A binder for this bacterial MerR family transcriptional regulator had to suit a chemically mixed site. Valine, leucine, tyrosine and proline side chains offered greasy surface, but they lay among glutamates, arginines and lysines. The problem was to cover the nonpolar parts while leaving the charged groups either a partner or access to water.

Target sequence: MAKRIDPERPVYPIGVVAELTGIKPQTLRIYEENGLITPSRSSKNRRLYSNNDVEKIEYLYYLTQIRKVGIRGVKVILEILDQIPEEQRQRIMSAVVEKGGNHKEDGK

Starting design, a 71-residue minibinder with three helices: QEELELLEQLFRQNPYIYRRLQRRVDEEVRRRGGGGSRRARRRIYRRILRRYVDEMREVLEELLEEEEEEQ

Structure prediction before any mutation:
């Protein structure tokens, strides 16, 4: 069962996402406040992110912190990506995130 | 045991998370003197995973319960 867990299943608390990605919780909250990502809420009202959410978060970080795109520009980019077939969209986001995946360089 | 295996499966589904986890393990090995035995590294890896199991226990328990009901 190589794909046991639905990639849309909310599983990661915000602290786990932040630690594993190197992206600060405040940055994750800013993405949510601006409508760039919508995590689910647990029964205890904790934010839970899916694997798909984490991949999108990595892409958002690349756009905002590495390419220096402002939040409004990111919204336009996401709207354009919504016009592309889902498989191709996932490939684009995954390929870009791999190029910018070392967030610790920001703290140099 | 079952929670740890499930968590590892979950992390493997996201290659970027899994690579960052491996980097954290490598950094911890280096902090401990750079001892390069595969056994020592695996012990550090499992210890780091167990900490995440504790943080995600409720989710992992839910996933295991769903698996049992599907059987």
């Amino acid at each position: 069962m190589a794909k046991r867990i639905d990639p849309e299943r909310p599983v990661y608390p915000i602290g786990v996402v932040a630690e594993l990605t190197g992206i600060k919780p405040q940055t994750l909250r800013i993405y949510e406040e601006n409508g760039l990502i919508t995590p689910s809420r647990s029964s205890k009202n904790r934010r839970l992110y899916s694997n798909n959410d984490v991949e999108k978060i990595e892409y958002l970080y690349y756009l905002t912190q590495i390419r220096k795109v402002g939040i409004r520009g990111v919204k336009v980019i996401l709207e354009i990506l919504d016009q592309i077939p889902e498989e191709q969209r996932q490939r684009i986001m995954s390929a870009v995130v791999e190029k910018g995946g070392n967030h610790k360089e920001d703290g140099k | 045991q079952e929670e740890l295996e499930l968590l590892e499966q979950l992390f493997r589904q996201n290659p970027y998370i899994y690579r960052r986890l491996q980097r954290r393990v490598d950094e911890e090995v280096r902090r401990r003197g750079g001892g390069g035995s595969r056994r020592a590294r695996r012990r550090i890896y499992r210890r780091i995973l167990r900490r995440y199991v504790d943080e995600m226990r409720e989710v992992l328990e839910e996933l295991l319960e769903e698996e049992e009901e599907e059987q």

All structures and binding effects described here were inferred by computation, and none was observed experimentally. Each mutant was built from the parent, meaning the best design up to that point, and compared with it.

## Mutant 1: positions 10, 51 and 55

The binder received threonine in place of Leu10, histidine in place of Arg51 and glutamine in place of Glu55. Leu10, in the first helix, had rested on the target's Ile5, Val11 and Tyr12. In the third helix, Arg51 had formed a salt bridge with target Glu19, while Glu55 had lain against target Val16, close to Glu19's like charge.

Predicted affinity was essentially unchanged, and the parent stayed. Thr10 kept only Tyr12, His51 hydrogen-bonded to Glu19, and Gln55 still met Val16. Relief of charge repulsion may have offset the lost packing and salt bridge.

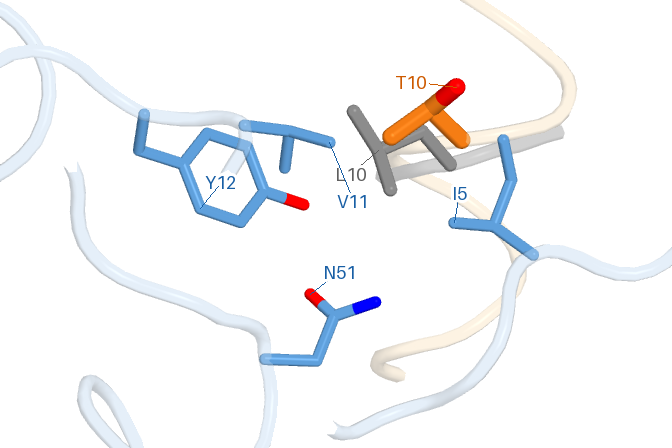
Threonine (orange) in place of the binder's Leu10 (gray), with target Ile5, Val11, Tyr12 and Asn51 in blue. In every panel, a dashed line is a polar contact in that particular model; a bond that most other predictions lack is treated as absent in the text.

## Mutant 2: position 17

Valine went in place of Ile17, a second-helix residue that contacted the target's Tyr12, Leu20 and Val54. The mutant scored level with the parent and was set aside. Shorter by one carbon, valine reached only Val54, a retreat this design apparently tolerated.

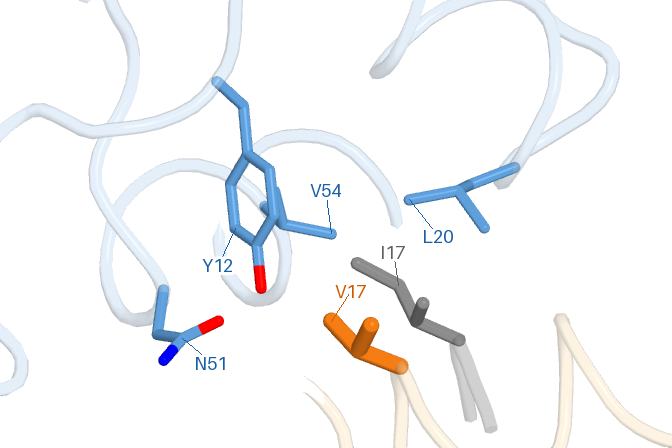
Valine in place of binder Ile17, beside target Tyr12, Leu20, Asn51 and Val54.

## Mutant 3: positions 10, 16 and 70

This mutant carried methionine in place of Leu10, glycine in place of Tyr16 and alanine in place of Glu70. Leu10 had covered target Ile5, Val11 and Tyr12. Tyr16, in the second helix, had leaned on target Ser94 and Val97 and hydrogen-bonded to the Ser94 backbone. Glu70 had no lasting contact.

The set was expected neither to help nor to hurt, and was dropped. Met10 retained Ile5 and Val11, while Gly16 and Ala70 had no stable partners. The tyrosine's contacts therefore looked dispensable.

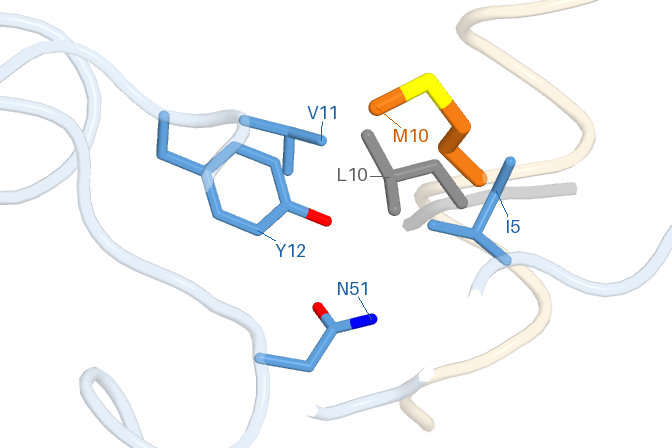
Methionine in place of binder Leu10, near target Ile5, Val11, Tyr12 and Asn51.

## Mutant 4: position 52

Serine was put in place of Tyr52, whose ring extended from the third helix over the target's Val16, Glu19 and Leu20 and whose hydroxyl hydrogen-bonded to Glu19.

The result was expected to be a weaker binder, so the parent was kept. Ser52 contacted only Val16, and the binder's Arg20 and Arg24 lost their packing against target Leu20 and Glu19, respectively. Serine was probably too short to cover this patch or bring its hydroxyl to the glutamate.

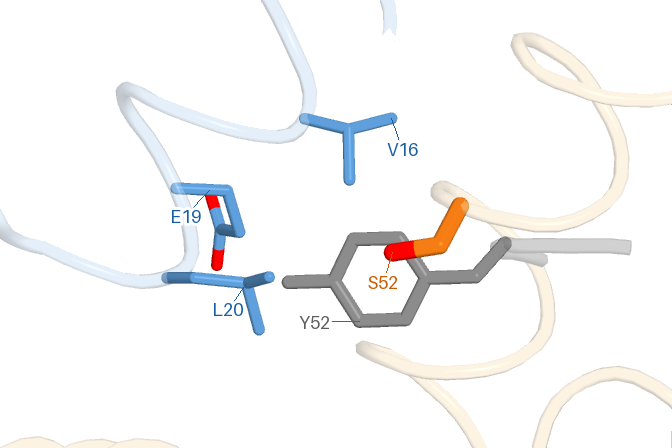
Serine in place of binder Tyr52, facing target Val16, Glu19 and Leu20.

## Mutant 5: position 19

Here the change was serine in place of Arg19, which grazed target Glu98 from the second helix. Predicted affinity held steady, and the change was not adopted. Serine made no persistent contact, suggesting that so glancing an encounter between opposite charges had been worth little.

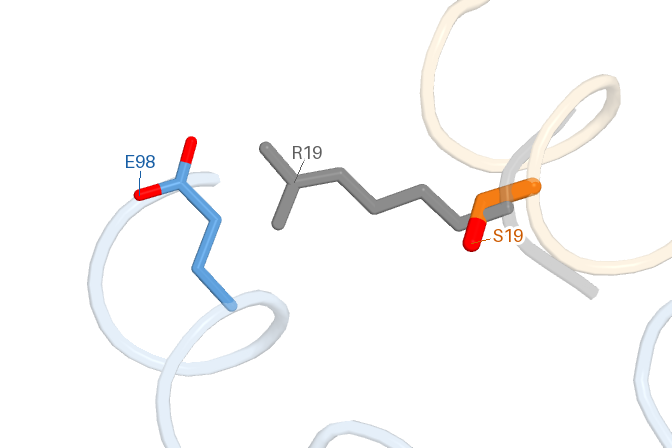
Serine in place of binder Arg19, with target Glu98.

## Mutant 6: position 66

Alanine in place of Glu66 removed a carboxylate, late in the third helix, that paired with target Arg9. The mutant scored about the same as the parent, which remained. Ala66 only brushed Arg9, and the binder's Glu62 lost its bridge to that arginine too. Water competes well for exposed charges, which may explain why these pairs were expendable.

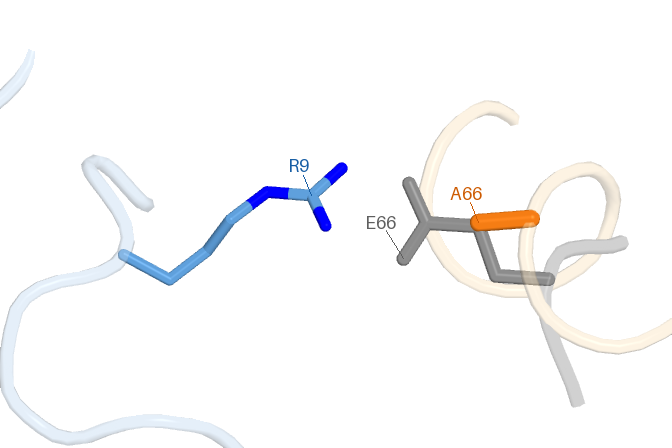
Alanine in place of binder Glu66, opposite target Arg9.

## Mutant 7: positions 19, 23 and 70

The changes were alanine in place of Arg19, histidine in place of Arg23 and methionine in place of Glu70. Arg19 had skimmed target Glu98, Arg23 had skimmed target Gly101 and Asn102, and Glu70 had no regular partner.

Predicted affinity hardly moved, and none was kept. Ala19 and His23 stayed clear of the target, while Met70 just reached its Lys3. All three positions seemed too peripheral to matter much.

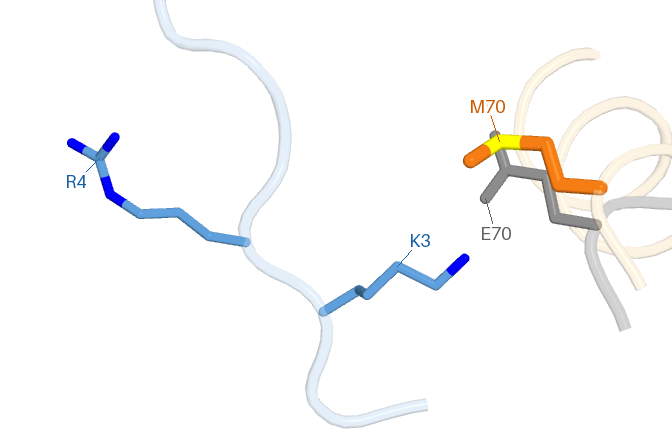
Methionine in place of binder Glu70, near target Lys3 and Arg4.

## Mutant 8: position 55

Aspartate was tried in place of the binder's Glu55, which touched target Val16 near the negative charge of Glu19. The mutant scored on a par with the parent and went no further. Asp55 still met Val16 without crowding Glu19. As with glutamine earlier, easing that repulsion brought no evident benefit, so it was probably mild.

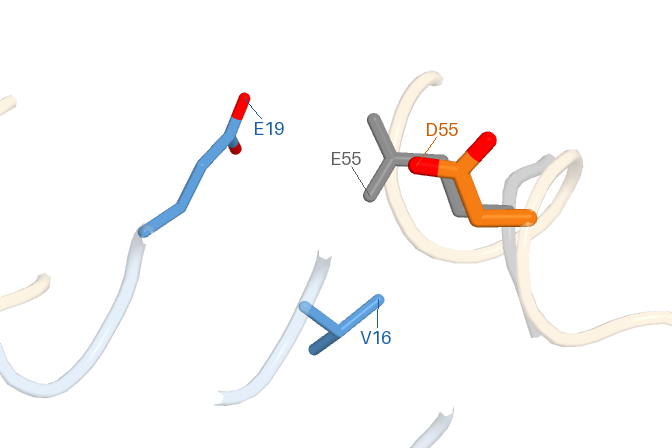
Aspartate in place of binder Glu55, beside target Val16 and Glu19.

## Mutant 9: position 27, amide

Glutamine went in place of Glu27, a second-helix residue with no steady hold on the target. The change was expected to be neutral and was left behind. Glutamine found no partner either, so removing the charge presumably had little to act on.

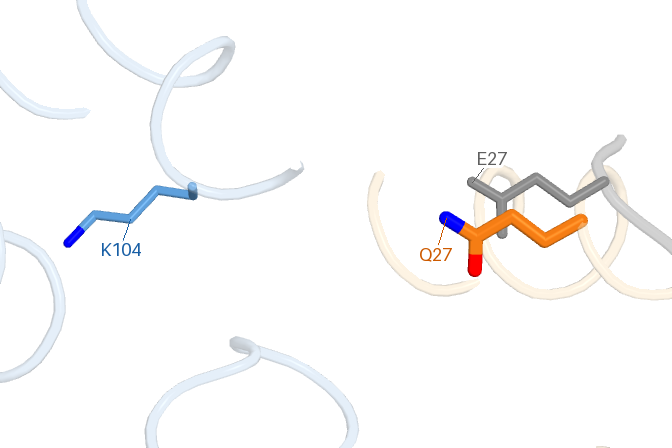
Glutamine in place of binder Glu27, with target Lys104.

## Mutant 10: position 27, charge reversal

Arginine in place of the same unengaged Glu27 reversed the charge. Predicted affinity was again unmoved, and the parent stood. Even this longer side chain formed no lasting contact, and it probably faced water.

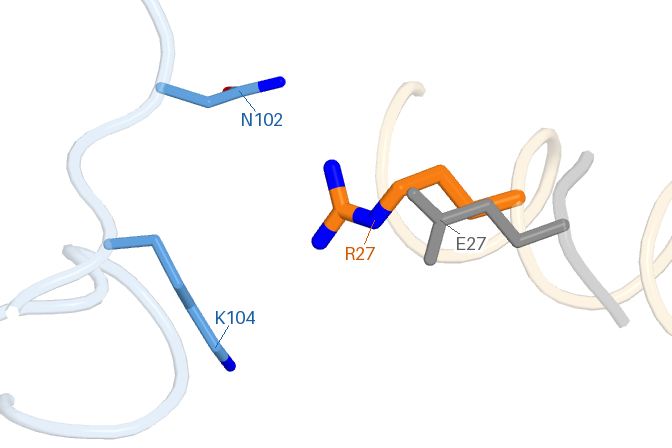
Arginine in place of binder Glu27, with target Asn102 and Lys104.

## Mutant 11: positions 16, 67 and 69

This mutant combined glycine in place of Tyr16, glutamine in place of Glu67 and alanine in place of Glu69. Tyr16 had contacted target Ser94 and Val97, whereas neither glutamate, near the end of the third helix, had a stable partner.

It was expected to be a stronger binder and became the parent, with all three changes. Gly16 and Ala69 made no steady contacts, and Gln67 grazed target Lys3. Elsewhere, binder Gln9 settled against target Ala2, and binder Arg24 hydrogen-bonded to the target's Glu19 backbone. A subtle repositioning may have helped, but the contacts did not clearly explain the gain. Glycine 16 had also appeared in a neutral mutant, and no single change could be credited.

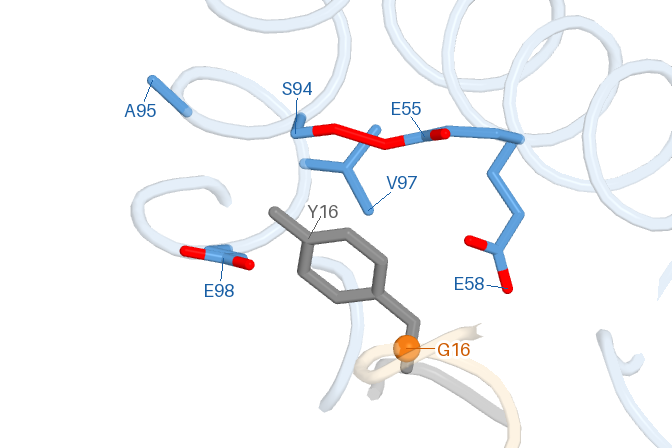
Glycine in place of binder Tyr16, with target residues including Ser94, Val97 and Glu98.

## Mutant 12: positions 6, 14 and 27

The binder took phenylalanine in place of Leu6, aspartate in place of Asn14 and arginine in place of Glu27. Leu6, in the first helix, had touched target Ile5. Asn14, in the following loop, had rested on target Asn51 and hydrogen-bonded to its backbone. Glu27 had remained unengaged.

Predicted affinity increased, and this mutant became the parent. Phe6 lay against target Ala2, Asp14 hydrogen-bonded to Asn51 itself, and Arg27 brushed target Glu19 and Gly22. The binder's Glu55 and Gln67 gained backbone hydrogen bonds with target Arg46 and Lys3, although Leu10 left Val11 and Tyr12. A carboxylate accepts hydrogen bonds well from an amide, so Asp14 plausibly contributed, but it was never tested alone. Arg27 alone had made no difference in the earlier parent.

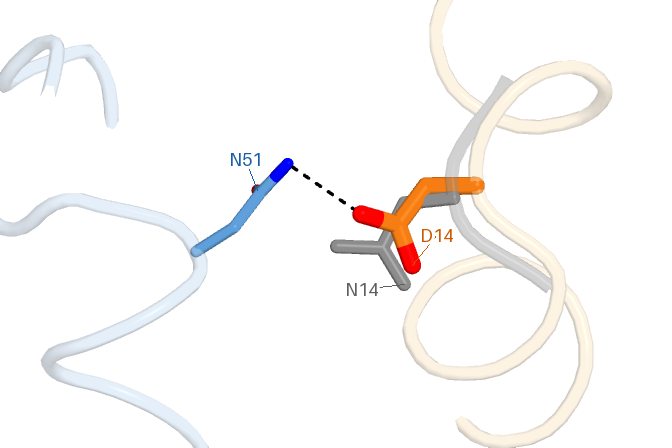
Aspartate in place of binder Asn14 beside target Asn51, with the old binder laid onto the new pose.

## Mutant 13: positions 17, 23 and 27

Valine went in place of Ile17, leucine in place of Arg23 and asparagine in place of Arg27. In this parent, Ile17 sat against target Tyr12, Asn51 and Val54. Arg23 lightly touched target Asn102, and Arg27 did the same to Glu19 and Gly22.

The mutant scored below the parent and was discarded. Val17 only skimmed Tyr12, Leu20 and Asn51, Leu23 and Asn27 had no steady contacts, and binder Gln67 slipped off target Lys3. Looser packing at 17 was a possible cause, but valine had been tolerated before, so the new surroundings or the loss of both arginines may have mattered.

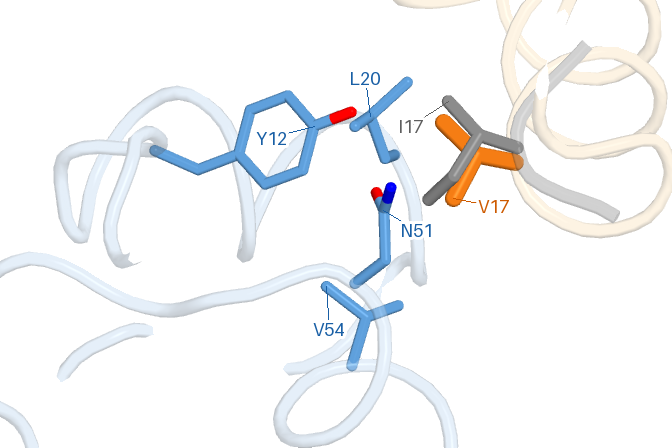
Valine in place of binder Ile17, among target Tyr12, Leu20, Asn51 and Val54.

## Mutant 14: position 17

Methionine was placed alone in place of Ile17, the residue lying against target Tyr12, Asn51 and Val54. The change was expected to help and was carried into a new parent. Met17 kept the same neighbours, and the binder's Leu21 now met target Leu20. A longer, flexible side chain without branching near the backbone probably fitted this surface better and let the helix settle.

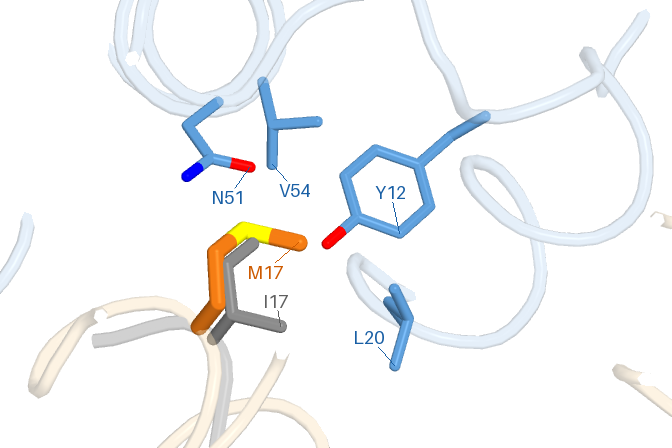
Methionine in place of binder Ile17, among target Tyr12, Leu20, Asn51 and Val54.

## Mutant 15: position 52

Tryptophan in place of Tyr52 enlarged the ring that covered target Val16, Glu19 and Leu20 and hydrogen-bonded to Glu19. Predicted affinity stayed about the same, so tyrosine was retained. Trp52 reproduced those interactions, though binder Leu21 and Glu55 lost their packing on Leu20 and Val16. Together with the serine result, this suggested a need for a large ring bearing a hydrogen-bond donor, with no reward for extra bulk.

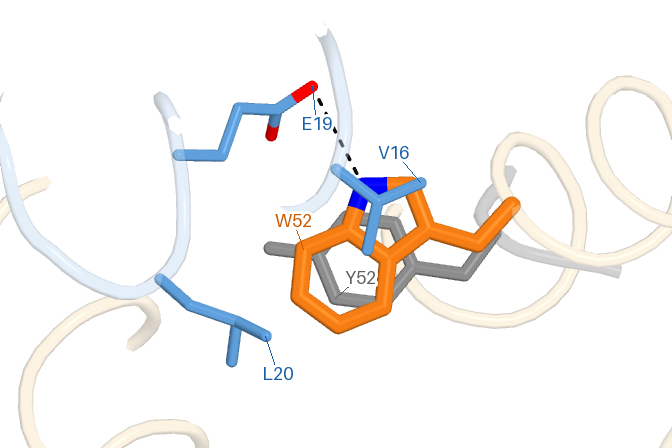
Tryptophan in place of binder Tyr52, over target Val16, Glu19 and Leu20.

## Mutant 16: positions 56, 58 and 66

The third helix received leucine in place of Met56, isoleucine in place of Glu58 and alanine in place of Glu66. Met56 had nestled among target Val11, Tyr12, Pro13 and Val16. The binder's Glu58 and Glu66 had formed salt bridges with target Lys44 and Arg9, respectively.

Predicted affinity decreased sharply, and the parent was kept. Leu56 reached only Pro13 and Val16, Ile58 grazed target Arg46, and Ala66 had no stable contact. Binder Asp14 switched its hydrogen bond from Asn51 to Tyr12, while Arg20 and Tyr52 came off target Leu20. Branched leucine may have lacked methionine's reach and unsettled the interface. Alanine 66 had been harmless earlier, but the changes at 56 and 58 were not separated.

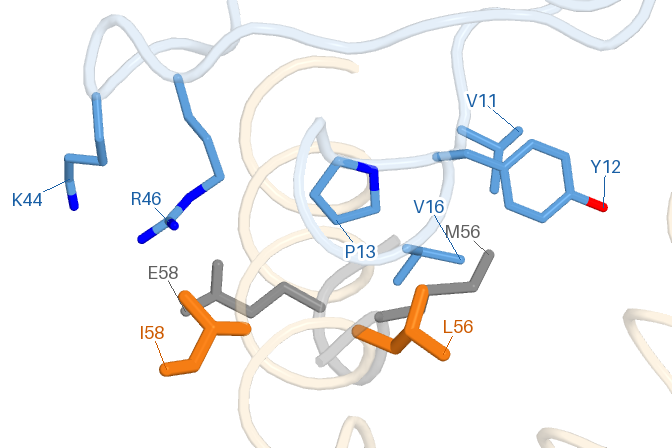
Leucine in place of binder Met56 and isoleucine in place of Glu58, with target Val11, Tyr12, Pro13, Val16, Lys44 and Arg46.

## Mutant 17: positions 9, 20 and 58

This mutant had aspartate in place of Gln9, lysine in place of Arg20 and tyrosine in place of Glu58. Gln9 had brushed target Met1. Arg20 had lain along the target's Leu20, Val54 and Glu58, forming a salt bridge with that glutamate. The binder's own Glu58 had paired with target Lys44.

It scored even with the parent and was not adopted. Asp9 hydrogen-bonded to the target's Ala2 backbone, Lys20 left Leu20 but bridged target Glu55 and Glu58, and Tyr58 found no steady partner. The Lys44 bridge thus seemed dispensable, unless the new contacts compensated. That pointed, without proof, toward position 56 as the cause of the previous mutant's decline.

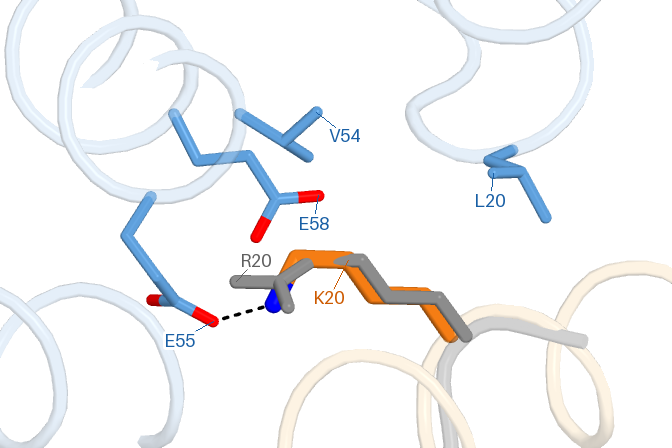
Lysine in place of binder Arg20, near target Leu20, Val54, Glu55 and Glu58.

## The resulting design

The best design was mutant 14, which differed from the start by Phe6, Asp14, Gly16, Met17, Arg27, Gln67 and Ala69. It was expected to be a much stronger binder than the starting design, and its interface was predicted with confidence.

Final sequence: QEELEFLEQLFRQDPGMYRRLQRRVDREVRRRGGGGSRRARRRIYRRILRRYVDEMREVLEELLEEQEAEQ

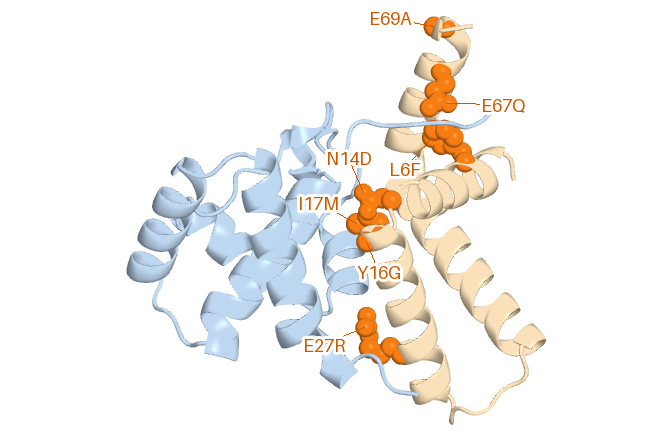
The whole final complex, with the target pale blue, the binder pale orange and side chains that differ from the start as orange spheres.

## What this target wanted

The predictions favored thorough coverage of the target's nonpolar surface. Binder position 52 called for a large aromatic donor, tyrosine or tryptophan, over Val16 and Leu20 and bonded to Glu19. Position 17 did best with methionine against Tyr12, Asn51 and Val54. Methionine was also the safer choice at 56, among Val11, Tyr12, Pro13 and Val16. Binder Phe11 and Val59 completed this nonpolar contact, though neither was varied.

Around that core, the favored design set a positive side chain at 20 against target Glu58, arginines at 24 and 51 against Glu19, and aspartate at 14 against Asn51. Their individual worth remained uncertain. Positions 19, 55 and 66 tolerated substitution, and the salt bridges to target Arg9 appeared optional.

The predictions argued most clearly against a small side chain at 52. They also counselled caution with valine at 17 when the arginines at 23 and 27 were removed too, and with leucine at 56 alongside isoleucine at 58.